Engineer: A target glutamine sits at the heart of this site, with a hydrophobic patch to one side and several arginines nearby. The target is a DUF305 domain-containing protein from Micromonospora, possibly just one domain of it, and the binder is a 91-residue minibinder.

Target sequence: MIGGLDRVFLHAMTAHQERTLAIVRVAPQRIRQPGLRTLVAAVEATETDEVAQAREWLRAAGPDPGGHRHEHPDPSGAPDPVSRLRDTPAAGYDAVLVAVLVAQQRQAAELARAHLALAASPAVRDLARRIDESRTAQIRLLSALPVARVAP

Starting binder: MDELFRRAGEYFEYMKEVRDEIDGKGADELEDLYFYVFQDGSEIFEDIEIYLALSDDPDEKRFAERIEKEVRRPLTDLLRAIAEKIARKER

This is the structural model for those sequences.
Amino acid sequence: MIGGLDRVFLHAMTAHQERTLAIVRVAPQRIRQPGLRTLVAAVEATETDEVAQAREWLRAAGPDPGGHRHEHPDPSGAPDPVSRLRDTPAAGYDAVLVAVLVAQQRQAAELARAHLALAASPAVRDLARRIDESRTAQIRLLSALPVARVAP
Amino acid sequence: MDELFRRAGEYFEYMKEVRDEIDGKGADELEDLYFYVFQDGSEIFEDIEIYLALSDDPDEKRFAERIEKEVRRPLTDLLRAIAEKIARKER
């Protein structure tokens, strides 16, 4: 059912989603805008479910033929978004959070859109379609928040 | 701005090197490249978005937006090329 390219997509997407989840788990404590807090909660719920589904498909498909080769060396020297948010002054926190989330969701949507034409599994194709659609909608909602006008 | 431009330029050159090498890679290597190229690109885009969020200078914003487009299109094309190679090599 799941093809080799579906497996590559699911690995790349779940790694990306885990980075987003790390952000949204620490972010709500300092959010000032109620609309942003609501969107962040929705992102957390949605991506938690998506990661769980993807991991179940990967587990059912058996061991990855490449094994541990998908592990990337830590890109040393580059600050991760959680650290950058931690270091952002309170006045700019919501704006930086919106910028980070827009970047994350745009990347997720682009990856999902690229996989639609290549998916072997109908279930994986449906997940990719839903990710593309939901992330595109989230970007519009994030960009419409009053704090987002500061970004540019 | 100079640091963002330098990092984006280095990443752009990296993508070109990867593109020249994919024909000689096996399926496992292509899967690793797909993962790493996507991850590394995501870090560049995060920095661009934060820069755009914090800058008040219209010229800097136009420049950052140009960088984003110059990196995103080749990244998308590279990921597609790698994926198509993986599909052809799939046993």

How do they meet?

Analyst: Every structure and binding outcome here is computed, not measured. The binder's second helix supplies most of the interface, and its third adds a few contacts. That glutamine, target Gln107, touches binder Phe38, Ser42, Phe45 and Arg72. Each variant is compared with the template, the best design so far.

Engineer: What is the expected effect of I50V on binding?

Analyst: It is expected to enhance binding, so it becomes the template. Ile50, in the second helix, rests against target Arg84 and Val100, while valine touches only Arg84. Binder Glu46 now reaches Val100 and adds a salt bridge to Arg84. The smaller side chain may give that glutamate room to settle.

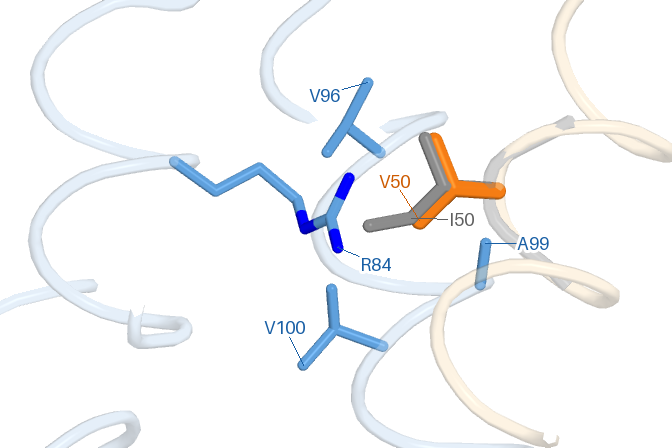
I50V near target Arg84, Val96, Ala99 and Val100, with the old side chain gray, the new one orange and target residues blue. Throughout, dashed lines are the polar contacts of just the one model drawn; the text goes by what most predictions agree on, which may be fewer bonds.

Engineer: E46W: keep or toss?

Analyst: Toss; predicted binding worsens sharply. Glu46, one turn from Val50, bridges target Arg19 and Arg84. Tryptophan lies against target Pro81, Arg84, Val100 and Gln104 but forms neither salt bridge. Added surface apparently cannot replace a negative charge between two arginines.

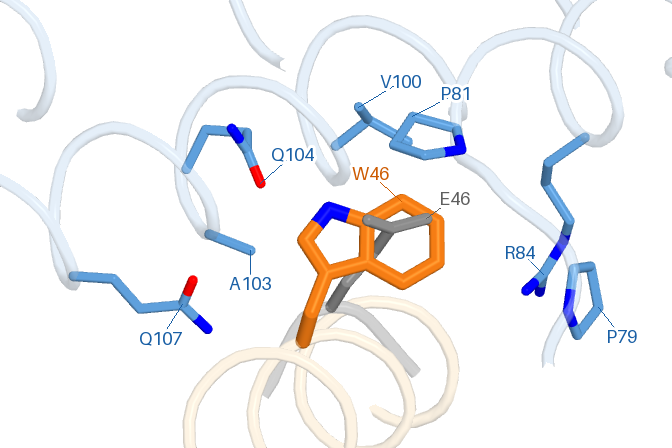
E46W with target Pro81, Arg84, Val100 and Gln104.

Engineer: Is Y36F/E46D expected to increase affinity?

Analyst: No, a large decrease is expected. Tyr36, in the second helix, hydrogen-bonds to the target's loop backbone at His70 and Glu71. Phenylalanine lacks the hydroxyl and keeps only a contact with target His72. Asp46 hydrogen-bonds to target Gln104 but loses both arginine bridges, probably for lack of reach. Either mutation could contribute.

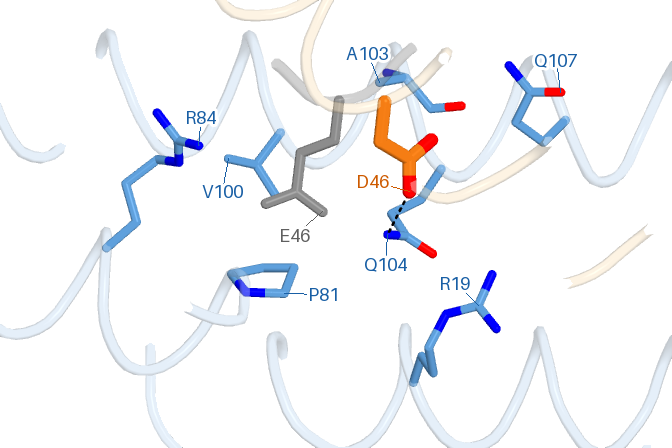
E46D with target Arg19, Arg84, Ala103 and Gln104.

Engineer: Is Q39N/E90T a stronger or weaker binder than the template?

Analyst: Weaker, as modelled. Gln39, in the second helix, has no stable target contact, and asparagine only grazes target His72, while binder Asp40 loses its hydrogen bond to that histidine. At the end of the third helix, Thr90 gives up the contact Glu90 makes with target Gly4. The two effects cannot be separated.

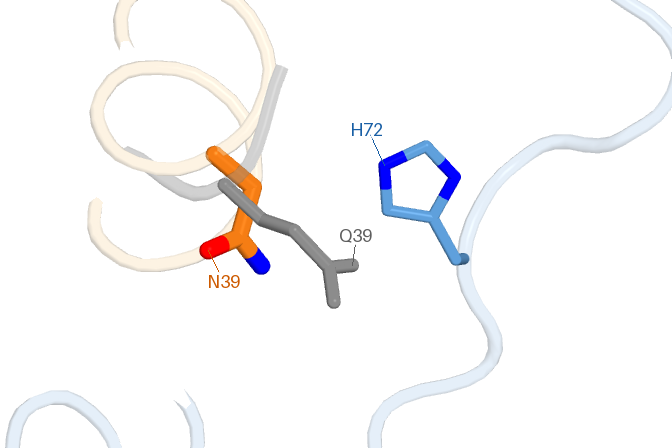
Q39N beside target His72.

Engineer: What should Y34H/I86E do to binding?

Analyst: It is expected to diminish it. Tyr34, in the second helix, covers target Val8, Ala12 and Leu111, whereas histidine reaches only Val8. In the third helix, Ile86 touches target Leu5, and its glutamate replacement meets Val8 instead. Both mutations bring more polar groups to a hydrophobic surface, a plausible shared cause.

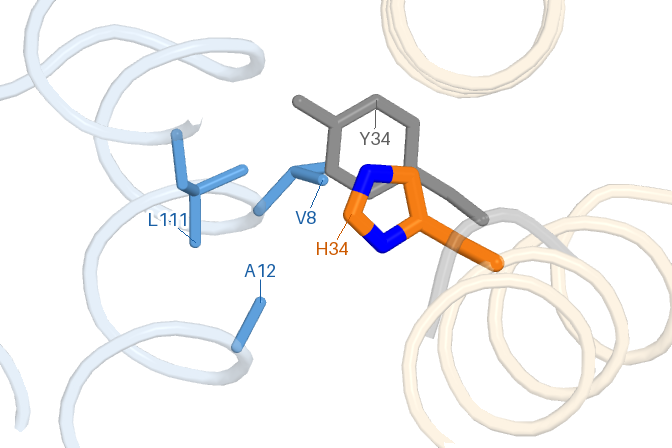
Y34H with target Val8, Ala12 and Leu111.

Engineer: Keep or toss G41V?

Analyst: Toss; the prediction is far worse. Gly41, midway along the second helix, only brushes target Gln107, and valine makes no lasting target contact. Binder Arg72 loses its hydrogen bond to Gln107, and binder Glu46 and Glu49 each lose a packing contact. The branched side chain may disturb the binder's own packing, but the local contacts don't explain so large a drop.

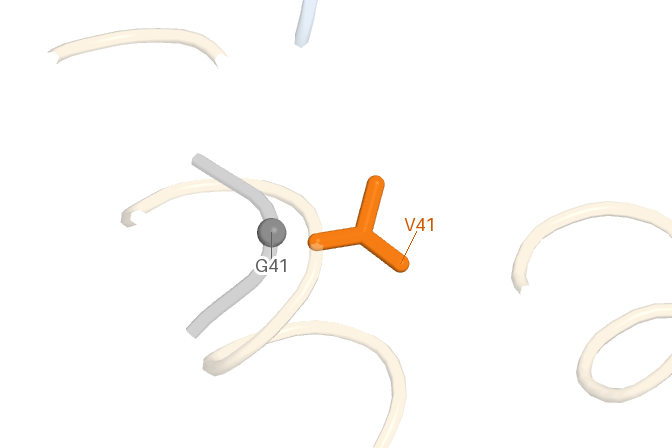
G41V, with no target residue close enough to be drawn.

Engineer: Would E49D/E90D raise the predicted affinity?

Analyst: No, a decrease is expected. Glu49, in the second helix, lies over target Ala99 and Ala103 and bridges to Arg106. Aspartate keeps the bridge but loses Ala99, and binder Ser42 loses its hydrogen bond to target Gln107. Asp90 gains backbone hydrogen bonds to target Gly4 and Leu5, yet the pair still falls short.

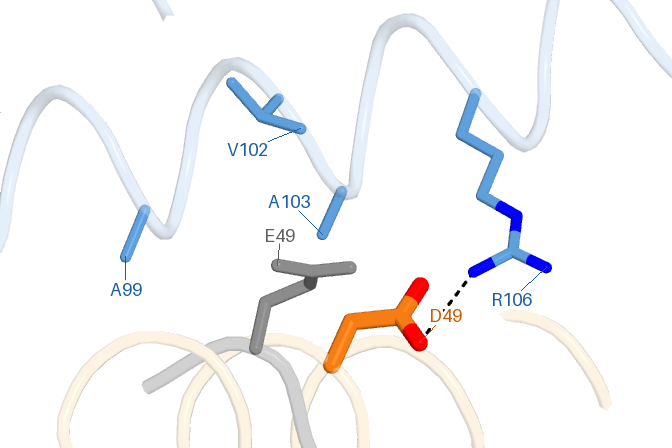
E49D with target Ala99, Ala103 and Arg106.

Engineer: And E49D alone, stronger or weaker?

Analyst: Predicted weaker, so this mutation is enough to do harm. Again the bridge to target Arg106 survives and the Ala99 contact goes. Binder Ser42 now bonds to target Gln107 through backbone instead, and binder Tyr34 loses target Ala12. Glutamate's extra methylene seems to help seat the helix.

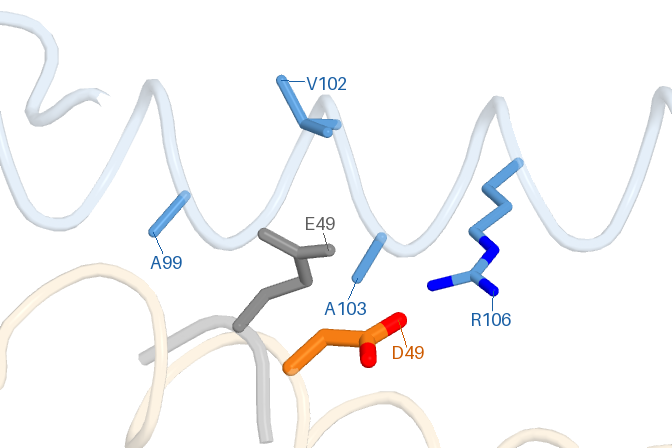
E49D alone, with target Ala99, Val102, Ala103 and Arg106.

Engineer: What is the expected effect of F38N?

Analyst: It is expected to diminish binding greatly. Phe38, one turn from Tyr34, nestles against target His16, Gln107 and Leu111. Asparagine hydrogen-bonds to Gln107 and still touches Leu111, but loses His16, while binder Ser42 loses its own bond to Gln107. New polar bonds probably cannot repay the loss of a buried aromatic ring.

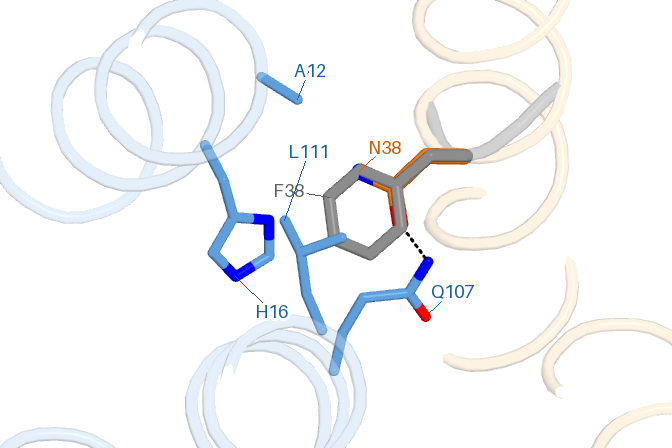
F38N with target His16, Gln107 and Leu111.

Engineer: Y34D: keep or toss?

Analyst: Toss; modelled binding is much worse. Of the tyrosine's three target partners, Val8, Ala12 and Leu111, aspartate only skims Val8. As with histidine, a smaller, more polar residue leaves the patch uncovered, and a charge there likely adds a cost for shedding water.

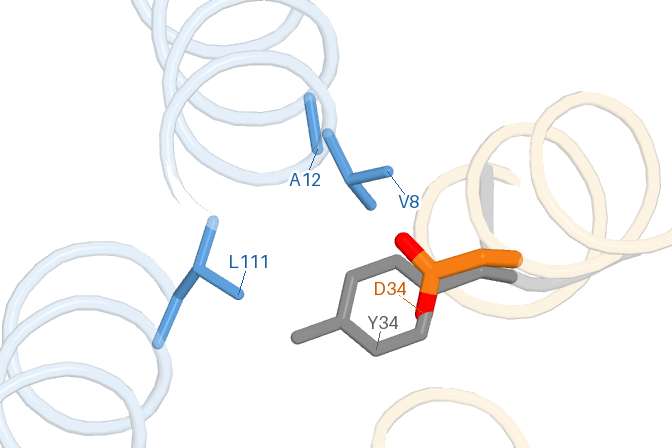
Y34D with target Val8, Ala12 and Leu111.

Engineer: Is E43R expected to increase affinity?

Analyst: No, essentially no change is expected, and the template stays. Glu43, in the second helix, bridges to target Arg19 and hydrogen-bonds to Ser76. Arginine pairs with target Asp74 instead, but sits near the like charge of Arg19. The gains and losses may roughly cancel.

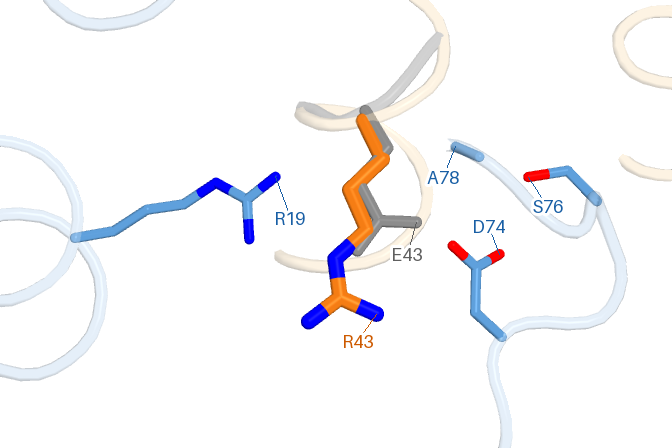
E43R with target Arg19, Asp74 and Ser76.

Engineer: Is A53T stronger or weaker than the template?

Analyst: Neither; it is predicted about on par and is not carried forward. Ala53, late in the second helix, sits at the very edge of contact with target Ala95 and Ala99. Threonine rests on Ala95, apparently too small a gain to matter.

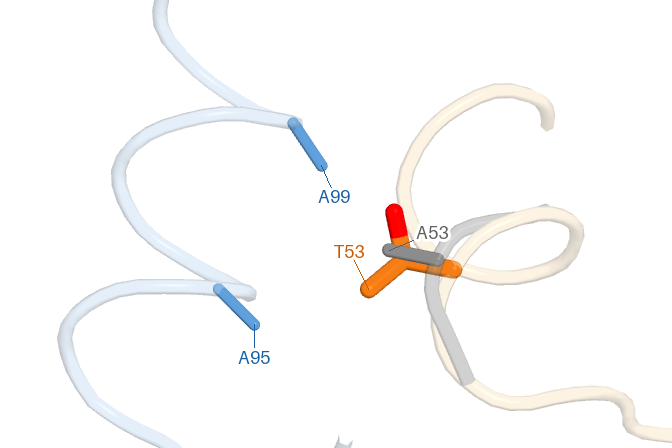
A53T with target Ala95 and Ala99.

Engineer: How is V50W expected to affect binding?

Analyst: It is expected to diminish it. Valine touches only target Arg84, and tryptophan adds Leu85, Val96 and Val100. However, binder Glu46 loses target Val100, and binder Tyr34 loses target Ala12. Together with the isoleucine result, this suggests that bulk here hinders the fit of other residues.

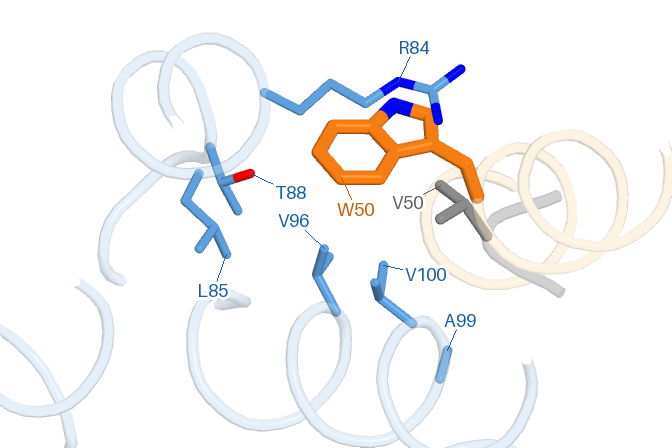
V50W with target Arg84, Leu85, Val96 and Val100.

Engineer: Keep or toss R72F?

Analyst: Toss; predicted binding worsens. Binder Arg72, in the third helix, lies against target Arg106 and Glu110 and hydrogen-bonds to Gln107. Phenylalanine touches all three and removes the like-charge pairing with Arg106, but cannot make the hydrogen bond. That bond, perhaps with a positive charge near Glu110, seems to outweigh the repulsion.

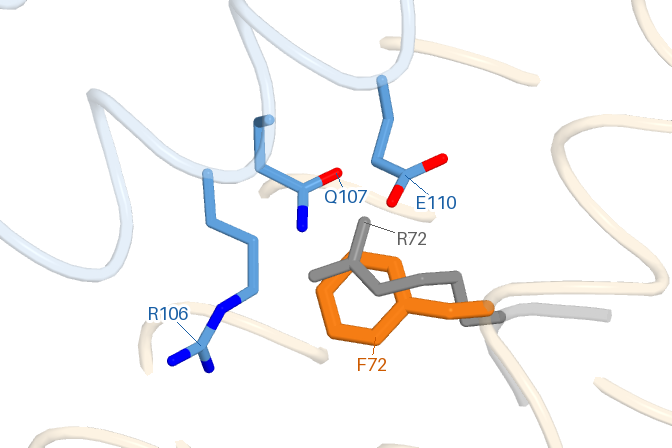
R72F with target Arg106, Gln107 and Glu110.

Engineer: Is D32E/E43K expected to increase affinity?

Analyst: Yes, an increase is expected, and it becomes the template. Asp32, early in the second helix, hardly reaches the target loop from His68 to His70, while the longer glutamate rests against Arg69. Lys43 trades Glu43's links to target Arg19 and Ser76 for a salt bridge with Asp74. Binder Glu31 also gains a bridge to target Arg7, and binder Gln39 a hydrogen bond to the backbone of target Ala12. Neither mutation is tested alone, and arginine at 43 reaches Asp74 without a predicted gain, so that bridge cannot simply take the credit.

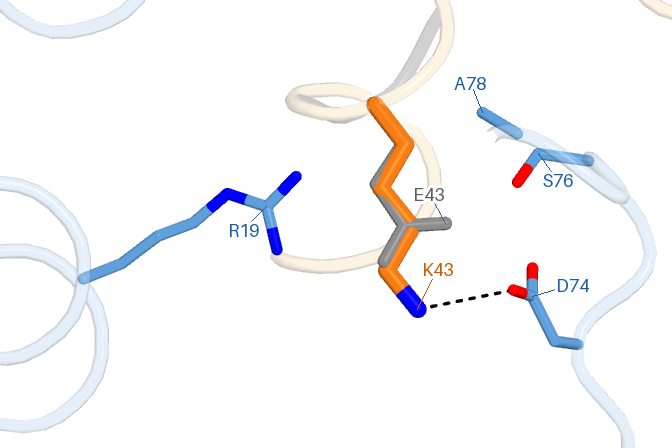
E43K with target Arg19, Asp74 and Ser76.

Engineer: Which design comes out best overall?

Analyst: The one carrying D32E/E43K/I50V. It is predicted to bind better than the start, and its interface is modelled with confidence.

Final binder: MDELFRRAGEYFEYMKEVRDEIDGKGADELEELYFYVFQDGSKIFEDIEVYLALSDDPDEKRFAERIEKEVRRPLTDLLRAIAEKIARKER

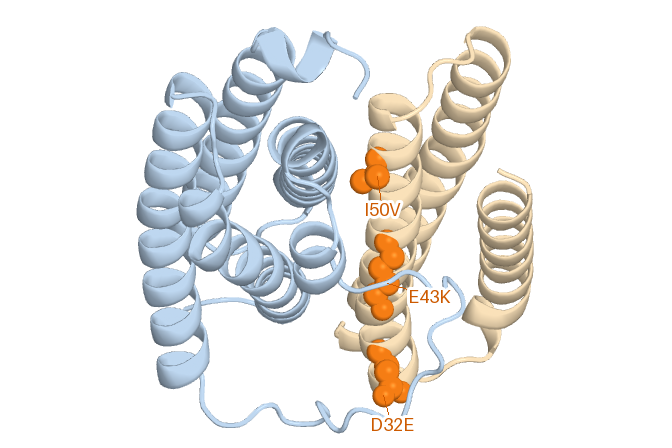
The final complex, with the target pale blue, the binder pale orange and the side chains that differ from the start as orange spheres.

Engineer: So what does this target want from a binder?

Analyst: The predictions favor aromatic rings at binder positions 34 and 38, covering target Val8, Ala12, His16 and Leu111. They favor glutamate at 46, between target Arg19 and Arg84, and at 49, reaching Arg106. Around target Gln107, they favor keeping the hydrogen bonds from binder Ser42 and Arg72. Binder position 50 does best with compact valine, and 41 with glycine rather than valine. Binder Glu32 and Lys43 are favored as a pair, while 53 accepts alanine or threonine.

They disfavor small polar residues on the hydrophobic patch, shortening the glutamates at 46 and 49, and tryptophan at 46 or 50, where extra contacts come with weaker predicted binding.